Client: The target is a bacterial GyrI-like small molecule binding domain-containing protein: MNQEEYIQLGLNGEAPLKIIMRGSIEEVETNKVGVVSIVFATMDKKLAAEKIKEWSSKESQSYYMVYSVPLDTDLTALEHYPSIAITKEDLA

The starting nanobody, numbered sequentially rather than by an antibody scheme, is: QVQLVESGGGMVQPGGSLRLSCAASGFIFRFYSMSWVRRAPGKGPEWVSTILFNGGYTSYAESVEGRFTISRDNAKNTLYLQMNSLKPEDTALYYCAKIKSKFKPDEYDYWGQGTQVTVSS

A model of the two together, with the target as the first chain:
Amino acid sequence: MNQEEYIQLGLNGEAPLKIIMRGSIEEVETNKVGVVSIVFATMDKKLAAEKIKEWSSKESQSYYMVYSVPLDTDLTALEHYPSIAITKEDLA
Amino acid sequence: QVQLVESGGGMVQPGGSLRLSCAASGFIFRFYSMSWVRRAPGKGPEWVSTILFNGGYTSYAESVEGRFTISRDNAKNTLYLQMNSLKPEDTALYYCAKIKSKFKPDEYDYWGQGTQVTVSS
């Protein structure tokens, strides 16, 4: 599955809040660290689509995901809650 | 040591169903997206389906969409493929494959020995 397919799946979720998460690998001295951030949140699906497209096209070393999430809900109770793991293979 | 062990294959008549399982060990399963890949006699590998590490997003080859369902149980470290409405052209050796990195989604670093699915009258 390519990145465009991931983006469409996240945008087309039924829940109202669209969040964009970014995973990246940063160097601190001689070590690599993974950083996960929420970089955008909106109720506007069209705006979310524009932002994720803009950012994903610029960076080869960042991984972007968009999620649709419900409001006022413990997201860890969802089967498919927003998360990005930075793995050993990512840091290599 | 990474291990992927496929099971659930067998012989079935056209229109039948099978459920494949892949038991994963030696890595943190919930951190990795996974795929099913199949190899029919005399043909190269064919991508069948992918599920993201969080289980929320799935995709399918056009030839199986609507008939196959990929799923995962991250608590049991197990990947599944429910195959319905099986056709003779689904006959193949089915592999569970680990996607190496989210930054390299077209690369598999491990797969199992496969489980044979045979669809014939």
């Amino acid at each position: 599955m390519n990145q465009e397919e991931y983006i469409q799946l996240g945008l087309n979720g039924e829940a109202p809040l669209k969040i964009i998460m970014r995973g990246s690998i940063e160097e601190v001295e001689t070590n690599k660290v993974g950083v996960v951030s929420i970089v955008f949140a909106t109720m506007d699906k069209k705006l979310a689509a524009e932002k994720i497209k803009e950012w994903s096209s610029k960076e080869s070393q960042s991984y972007y995901m968009v999620y649709s999430v419900p409001l006022d809900t413990d997201l860890t109770a969802l089967e498919h809650y927003p998360s990005i793991a930075i793995t050993k293979e990512d840091l290599a | 040591q990474v291990q992927l062990v496929e099971s659930g294959g067998g012989m079935v008549q056209p229109g039948g169903s099978l459920r494949l399982s892949c038991a994963a060990s030696g890595f943190i399963f919930r951190f990795y997206s996974m795929s099913w890949v199949r190899r029919a006699p005399g043909k190269g590998p064919e991508w069948v389906s992918t599920i993201l590490f969080n289980g929320g997003y799935t995709s399918y080859a056009e030839s199986v969409e609507g008939r196959f369902t990929i799923s995962r149980d991250n608590a049991k470290n197990t990947l599944y493929l429910q195959m319905n409405s099986l056709k003779p052209e689904d006959t193949a050796l089915y592999y569970c494959a680990k996607i190496k990195s989210k930054f390299k989604p077209d690369e598999y670093d491990y797969w199992g020995q496969g489980t044979q699915v045979t669809v014939s009258s």

Consultant: All the structures and binding effects here come from computation, not measurement.

Client: What does p.Gly56Leu do in the binder's CDR2?

Consultant: Gly56 makes a backbone hydrogen bond to target His80. With leucine, computed binding goes up, and this becomes the baseline. Leu56 rests against target Tyr67, His80, Tyr81 and Pro82, probably covering a ring-rich surface that glycine leaves bare. Binder Trp47 and Thr50 also gain contact with target Met1.

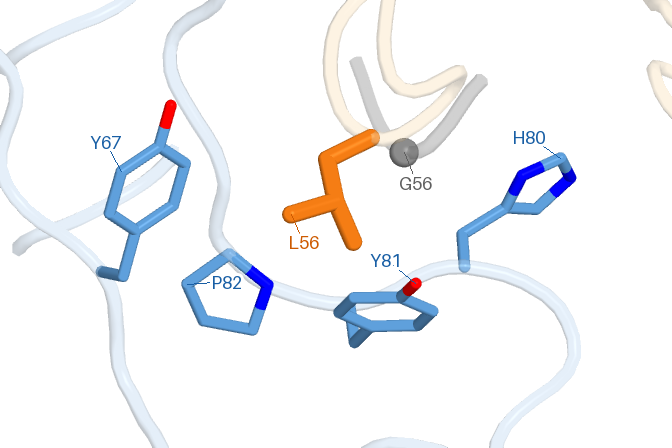
The change p.Gly56Leu, with the old residue in gray, the new in orange, and target Tyr67, His80, Tyr81 and Pro82 in blue. The close-ups each come from a single predicted structure, whose polar contacts are dashed; the text follows the consensus of the predictions, so the two can differ.

Client: And p.Tyr57Pro, next door?

Consultant: Tyr57 lies against target Tyr6, Leu9, Gly10, Met65 and Tyr67 and hydrogen-bonds to the Val66 backbone. The variant is predicted to bind more weakly. Proline keeps only Tyr6 and Leu9, apparently lacking the reach to span the target's helix and strand.

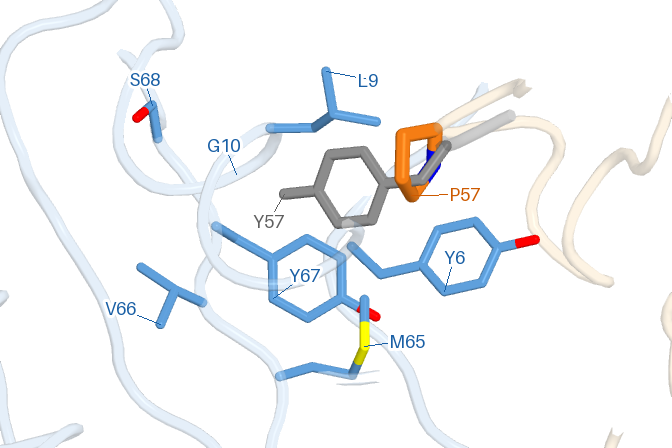
The change p.Tyr57Pro, with target Tyr6, Leu9, Gly10 and Met65 through Ser68.

Client: What about p.Thr58Leu?

Consultant: Thr58 only grazes target Tyr6 and Leu9. The predicted effect is negative. Leucine merely brushes Tyr6, so the added hydrophobic bulk seems to find nothing to fill, though the contacts don't really explain the loss.

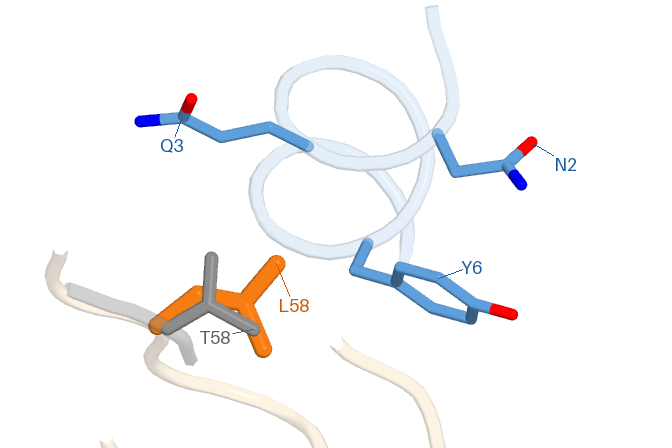
The change p.Thr58Leu near target Asn2, Gln3 and Tyr6, with the old binder laid onto the new pose.

Client: How does p.Tyr32Lys fare in CDR1?

Consultant: Tyr32 touches target Thr87 and Glu89, hydrogen-bonding to the latter. Computed binding goes down sharply. No reliable pose emerges, so lysine's contacts are unknown. Losing the ring's packing may matter on this baseline.

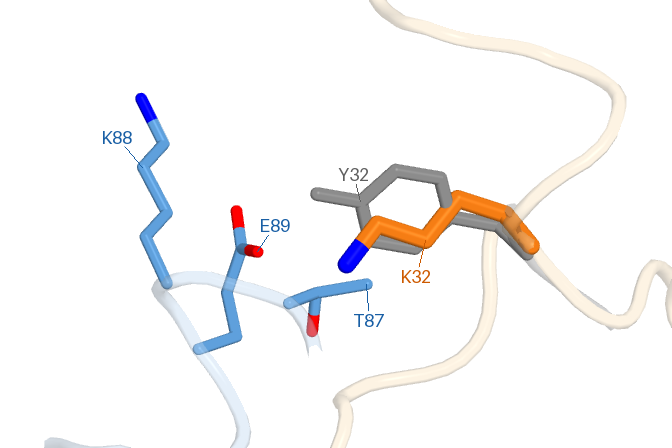
The change p.Tyr32Lys, laid onto the earlier design's pose beside target Thr87, Lys88 and Glu89.

Client: Back in CDR2, what comes of p.Asn54Gln?

Consultant: Asn54 hydrogen-bonds to target Tyr67 and the Ser83 backbone, and through its own backbone to His80. The change is predicted to be advantageous and is carried forward. Gln54 keeps the Tyr67 and His80 bonds but loses Ser83. Binder Leu52 gains target Met65, and binder Asp106 bonds to the target's Met1 backbone, while other contacts lapse, including Leu56 with target Tyr67. The longer amide may let the interface settle differently, but no single contact explains the gain.

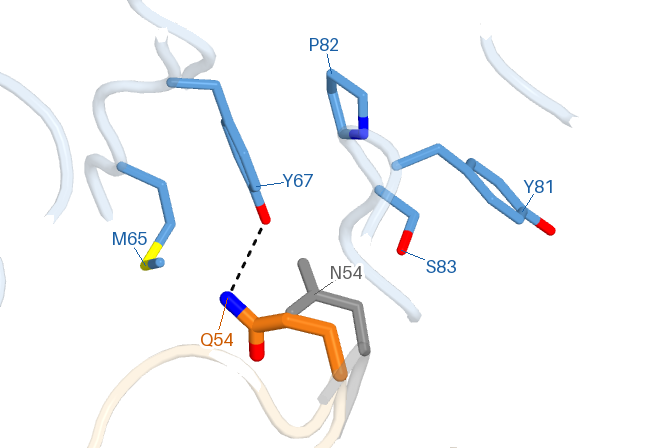
The change p.Asn54Gln, with target Met65, Tyr67, Tyr81, Pro82 and Ser83.

Client: What happens with p.Lys100Arg in CDR3?

Consultant: Lys100 leans on target Glu89. Computed binding is essentially unchanged, so the baseline keeps lysine. Arginine makes the same contact, suggesting that either long, positive side chain suits this acidic neighbor.

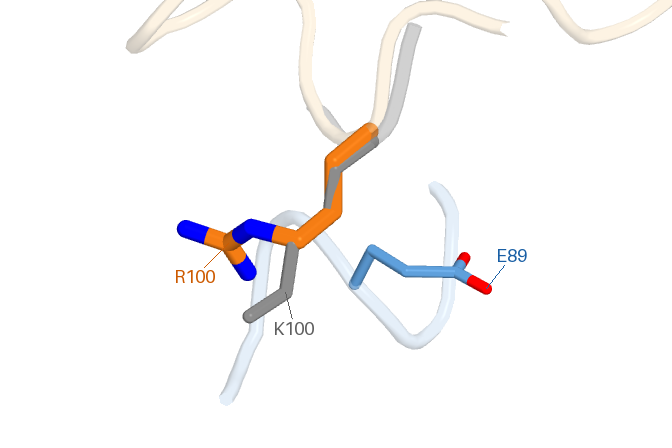
The change p.Lys100Arg beside target Glu89.

Client: And p.Lys102Pro?

Consultant: Lys102 lies along target Tyr63 and Ile84, hydrogen-bonds to the Ala85 backbone, and holds Asp90 by both a salt bridge and a backbone hydrogen bond. Proline is predicted to be severely damaging. The binder cannot be placed with confidence, plausibly because proline has no charge, long chain or backbone NH to sustain that network.

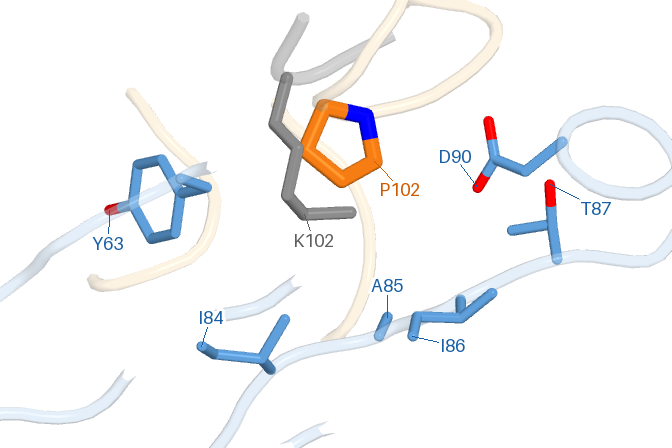
The change p.Lys102Pro, with target Tyr63, Ile84 through Thr87, and Asp90.

Client: What does p.Tyr57Met give?

Consultant: Tyr57 still spans the target from Tyr6, Leu9 and Gly10 to the strand at Met65 through Tyr67. Computed binding goes down. Methionine touches only target Gln3 and Tyr6, and binder Gln54 loses its bond to Tyr67. Like proline, it lacks the aromatic ring and hydroxyl that this site seems to favor.

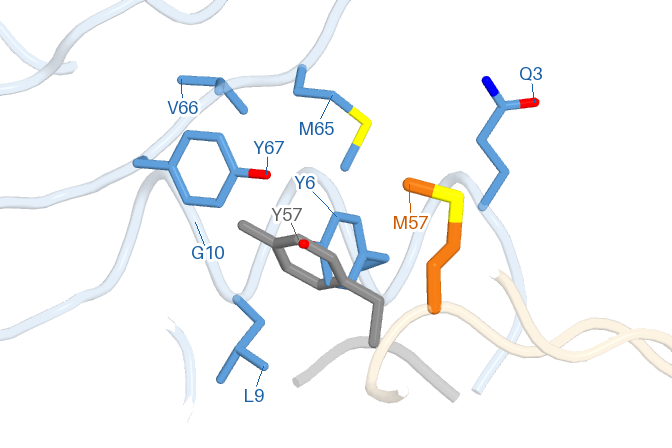
The change p.Tyr57Met, with target Gln3, Tyr6, Leu9, Gly10 and Met65 through Tyr67.

Client: How about p.Ser33Asp in CDR1?

Consultant: Ser33 has no consistent contact with the target. The variant is predicted to bind more tightly and becomes the baseline. Asp33 has no steady partner either. Binder Phe53 trades target Tyr63 for Ala85 and Leu56 regains target Tyr67, while binder Leu52 and Ser101 lose target Met65 and Glu89, respectively. An indirect effect on loop shape or charge is possible, but the contacts leave the cause open.

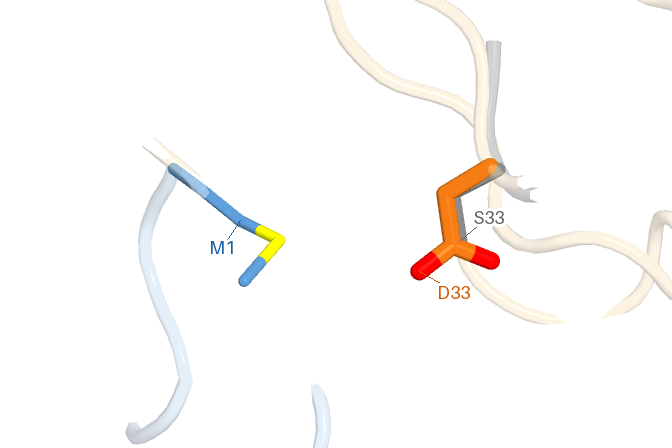
The change p.Ser33Asp, with target Met1.

Client: What is the effect of p.Thr50Tyr?

Consultant: Thr50, in CDR2, touches target Met1. The predicted effect is strongly negative. Tyrosine keeps Met1 and adds target Tyr6, while binder Phe53 loses target Ala85. The large ring may crowd its neighbors, although the contacts alone don't account for so large a drop.

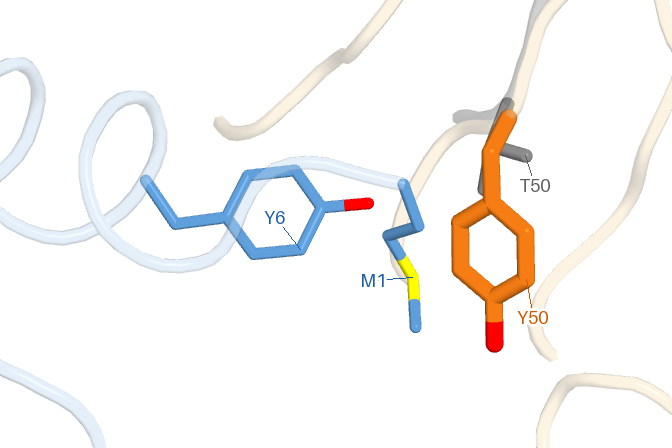
The change p.Thr50Tyr beside target Met1 and Tyr6.

Client: And p.Phe103Asn in CDR3?

Consultant: Phe103 nestles among target Gly23, Ser24, Ile25, Ser62, Tyr63, Ile86 and Asp90. This variant is predicted to bind far more weakly. The binder adopts a different pose, with Asn103 touching target Tyr63 and Ala85 and bonding to the Ala85 backbone. A small amide probably cannot fill the ring's pocket.

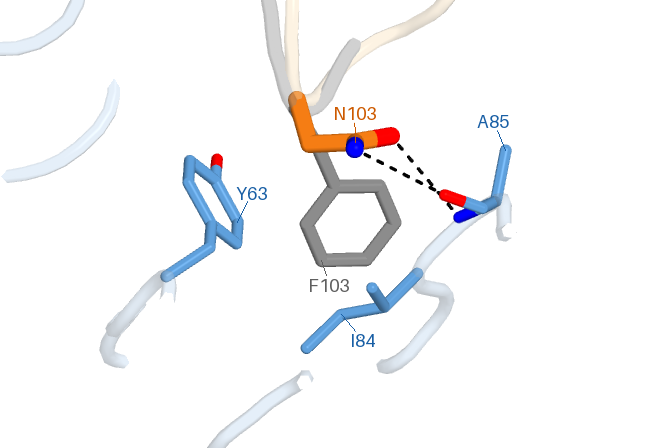
The change p.Phe103Asn near target Tyr63, Ile84 and Ala85, with the old binder laid onto the new pose.

Client: What about p.Phe103Asp?

Consultant: Phe103 starts in that same pocket, and computed binding goes down steeply. In an altered pose, Asp103 contacts target Tyr63 and Ile84, with hydrogen bonds to Tyr63 and the Ala85 backbone. The lost ring is again the likely cause, and a negative charge may also be unwelcome near target Asp90.

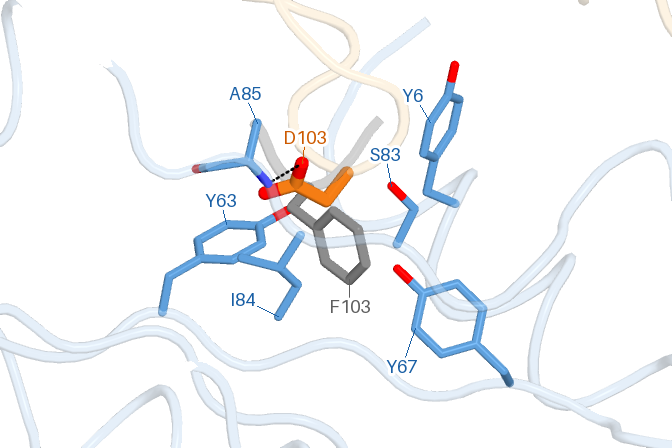
The change p.Phe103Asp near target Tyr63, Ile84 and Ala85, with the old binder superimposed on the new pose.

Client: How does the round with p.Leu52Ala go?

Consultant: Leu52, in CDR2, sits against target Tyr6. Alanine is predicted to be highly damaging. It still touches Tyr6 and adds a backbone hydrogen bond to it, but binder Ser59 loses its own bond to that tyrosine. Leucine's bulk may be what keeps this patch snug.

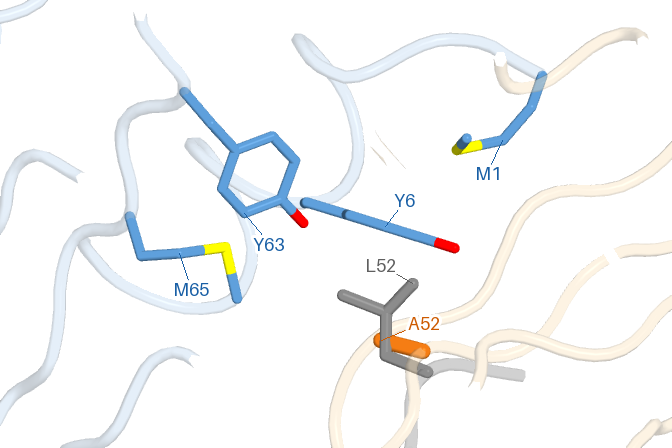
The change p.Leu52Ala, with target Met1, Tyr6, Tyr63 and Met65.

Client: What does p.Phe103Arg do?

Consultant: The baseline's ring occupies the pocket lined by target Ile25, Tyr63 and Ile86. With arginine, the design is predicted to bind much more weakly. Arg103 only skims target Gln61, and binder Lys100, Ser101 and Lys102 lose contacts with target Glu89, Asp90 and Ile84, respectively. Size alone seems insufficient, and the ring may also steady the surrounding loop.

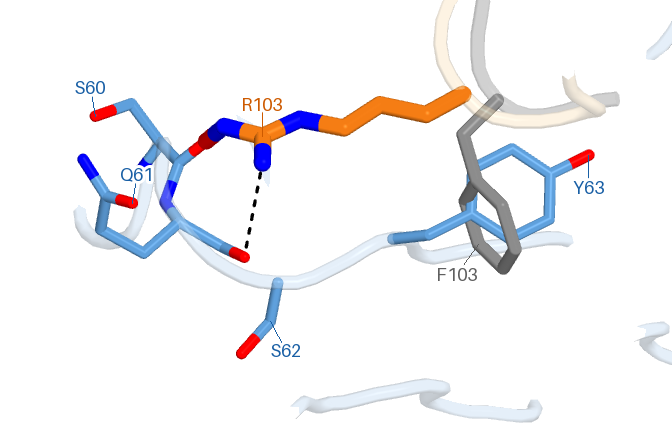
The change p.Phe103Arg near target Ser60 through Tyr63, with the old binder laid onto the new pose.

Client: And p.Ser101Arg?

Consultant: Ser101 hydrogen-bonds to target Asp90. The predicted effect is negative, and large. There is no dependable pose to inspect, but arginine may be too big for this spot despite the acidic residues nearby.

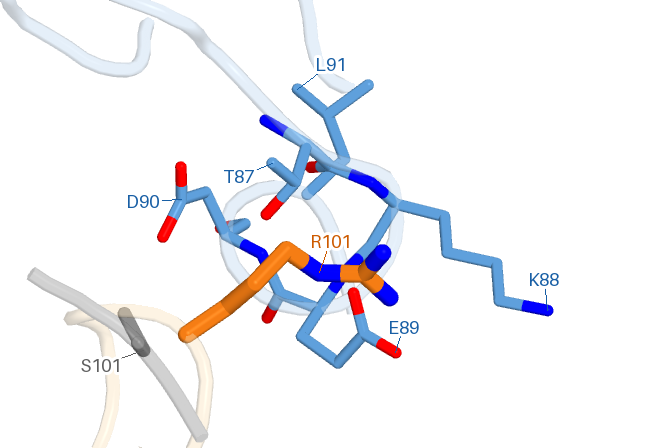
The change p.Ser101Arg, laid onto the earlier design's pose beside target Thr87 through Leu91.

Client: What comes of p.Asp109Arg?

Consultant: Asp109, in CDR3, sits close to target Glu89, another negative charge. Computed binding goes down a long way. No trustworthy pose results, and simple charge pairing would suggest the opposite outcome. Perhaps the aspartate helps organize its own lysine-rich loop.

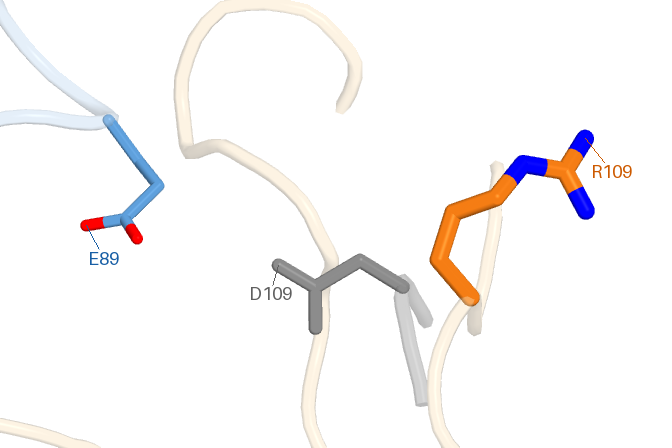
The change p.Asp109Arg, laid onto the earlier design's pose beside target Glu89.

Client: What does p.Tyr32Lys do on the present baseline?

Consultant: Tyr32 still touches target Thr87 and Glu89 and hydrogen-bonds to Glu89. Here lysine is predicted to be tolerated, with about the same binding, and the baseline keeps tyrosine. Lys32 hydrogen-bonds to Thr87 and forms a salt bridge with Glu89, which may compensate for the ring. Since the earlier round, the binder has acquired p.Asn54Gln + p.Ser33Asp. The adjacent Asp33 might balance lysine's charge, but neither change is isolated as the cause.

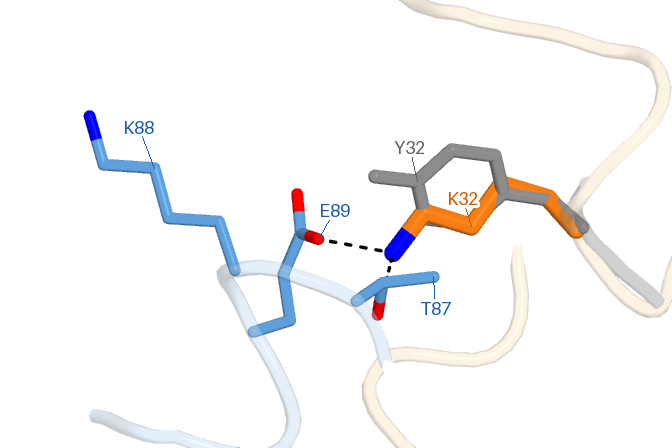
The change p.Tyr32Lys, with target Thr87, Lys88 and Glu89.

Client: How about p.Phe103Gln?

Consultant: Phe103 again begins in its pocket by target Ile25, Tyr63 and Ile86. Glutamine is predicted to be very damaging. The pose changes, and Gln103 meets target Tyr63, Ile84 and Ala85, bonding to the Ala85 backbone. As with asparagine, a hydrogen bond appears to be a poor substitute for a buried ring.

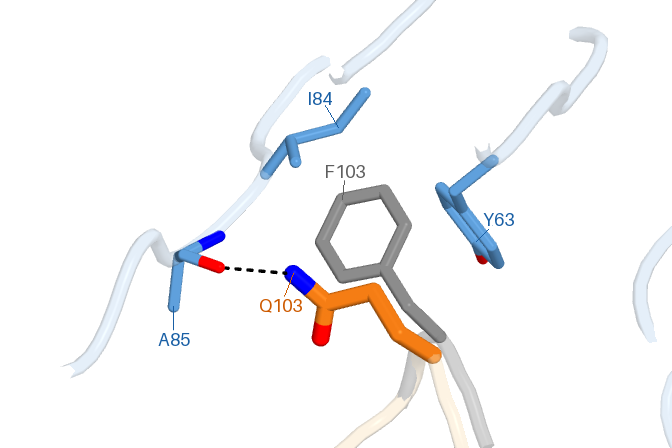
The change p.Phe103Gln near target Tyr63, Ile84 and Ala85, with the old binder laid onto the new pose.

Client: Which design comes out best overall?

Consultant: The one carrying p.Ser33Asp + p.Asn54Gln + p.Gly56Leu. It is predicted to bind far more tightly than the starting nanobody, with a confidently modelled interface.

Its sequence is: QVQLVESGGGMVQPGGSLRLSCAASGFIFRFYDMSWVRRAPGKGPEWVSTILFQGLYTSYAESVEGRFTISRDNAKNTLYLQMNSLKPEDTALYYCAKIKSKFKPDEYDYWGQGTQVTVSS

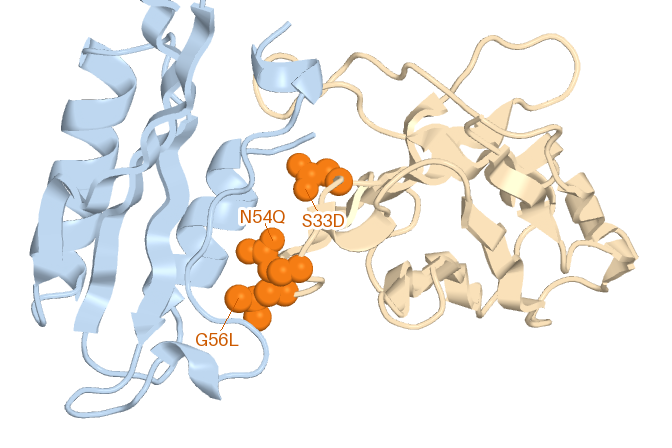
The whole final complex, with the target in pale blue, the binder in pale orange, and the side chains of binder Asp33, Gln54 and Leu56 as orange spheres.

Client: So what does this target want from a binder?

Consultant: The predictions favor two aromatic anchors: Phe103 in the pocket around target Ile25, Tyr63 and Ile86, and Tyr57 bridging the target's first helix and its strand at Met65 through Tyr67. In CDR2 they also favor hydrophobic Leu52 against target Tyr6, Leu56 against target Tyr67 and His80, and the amide of Gln54 bonding to Tyr67.

The target's acidic Glu89 and Asp90 are met by positive binder residues, Lys98, Lys100 and Lys102, and by hydrogen bonds from Tyr32 and the small Ser101. Arginine is tolerated at binder position 100, but lysine at 32 only on the later baseline. Aspartate is favored at 33 without an evident partner.

The predictions argue against polar or charged replacements for Phe103, proline at 57 or 102, methionine at 57, and trimming Leu52 to alanine. They also disfavor the bulkier residues tried at 50, 58 and 101, and reversing the charge at 109, even with a like charge on the target close by.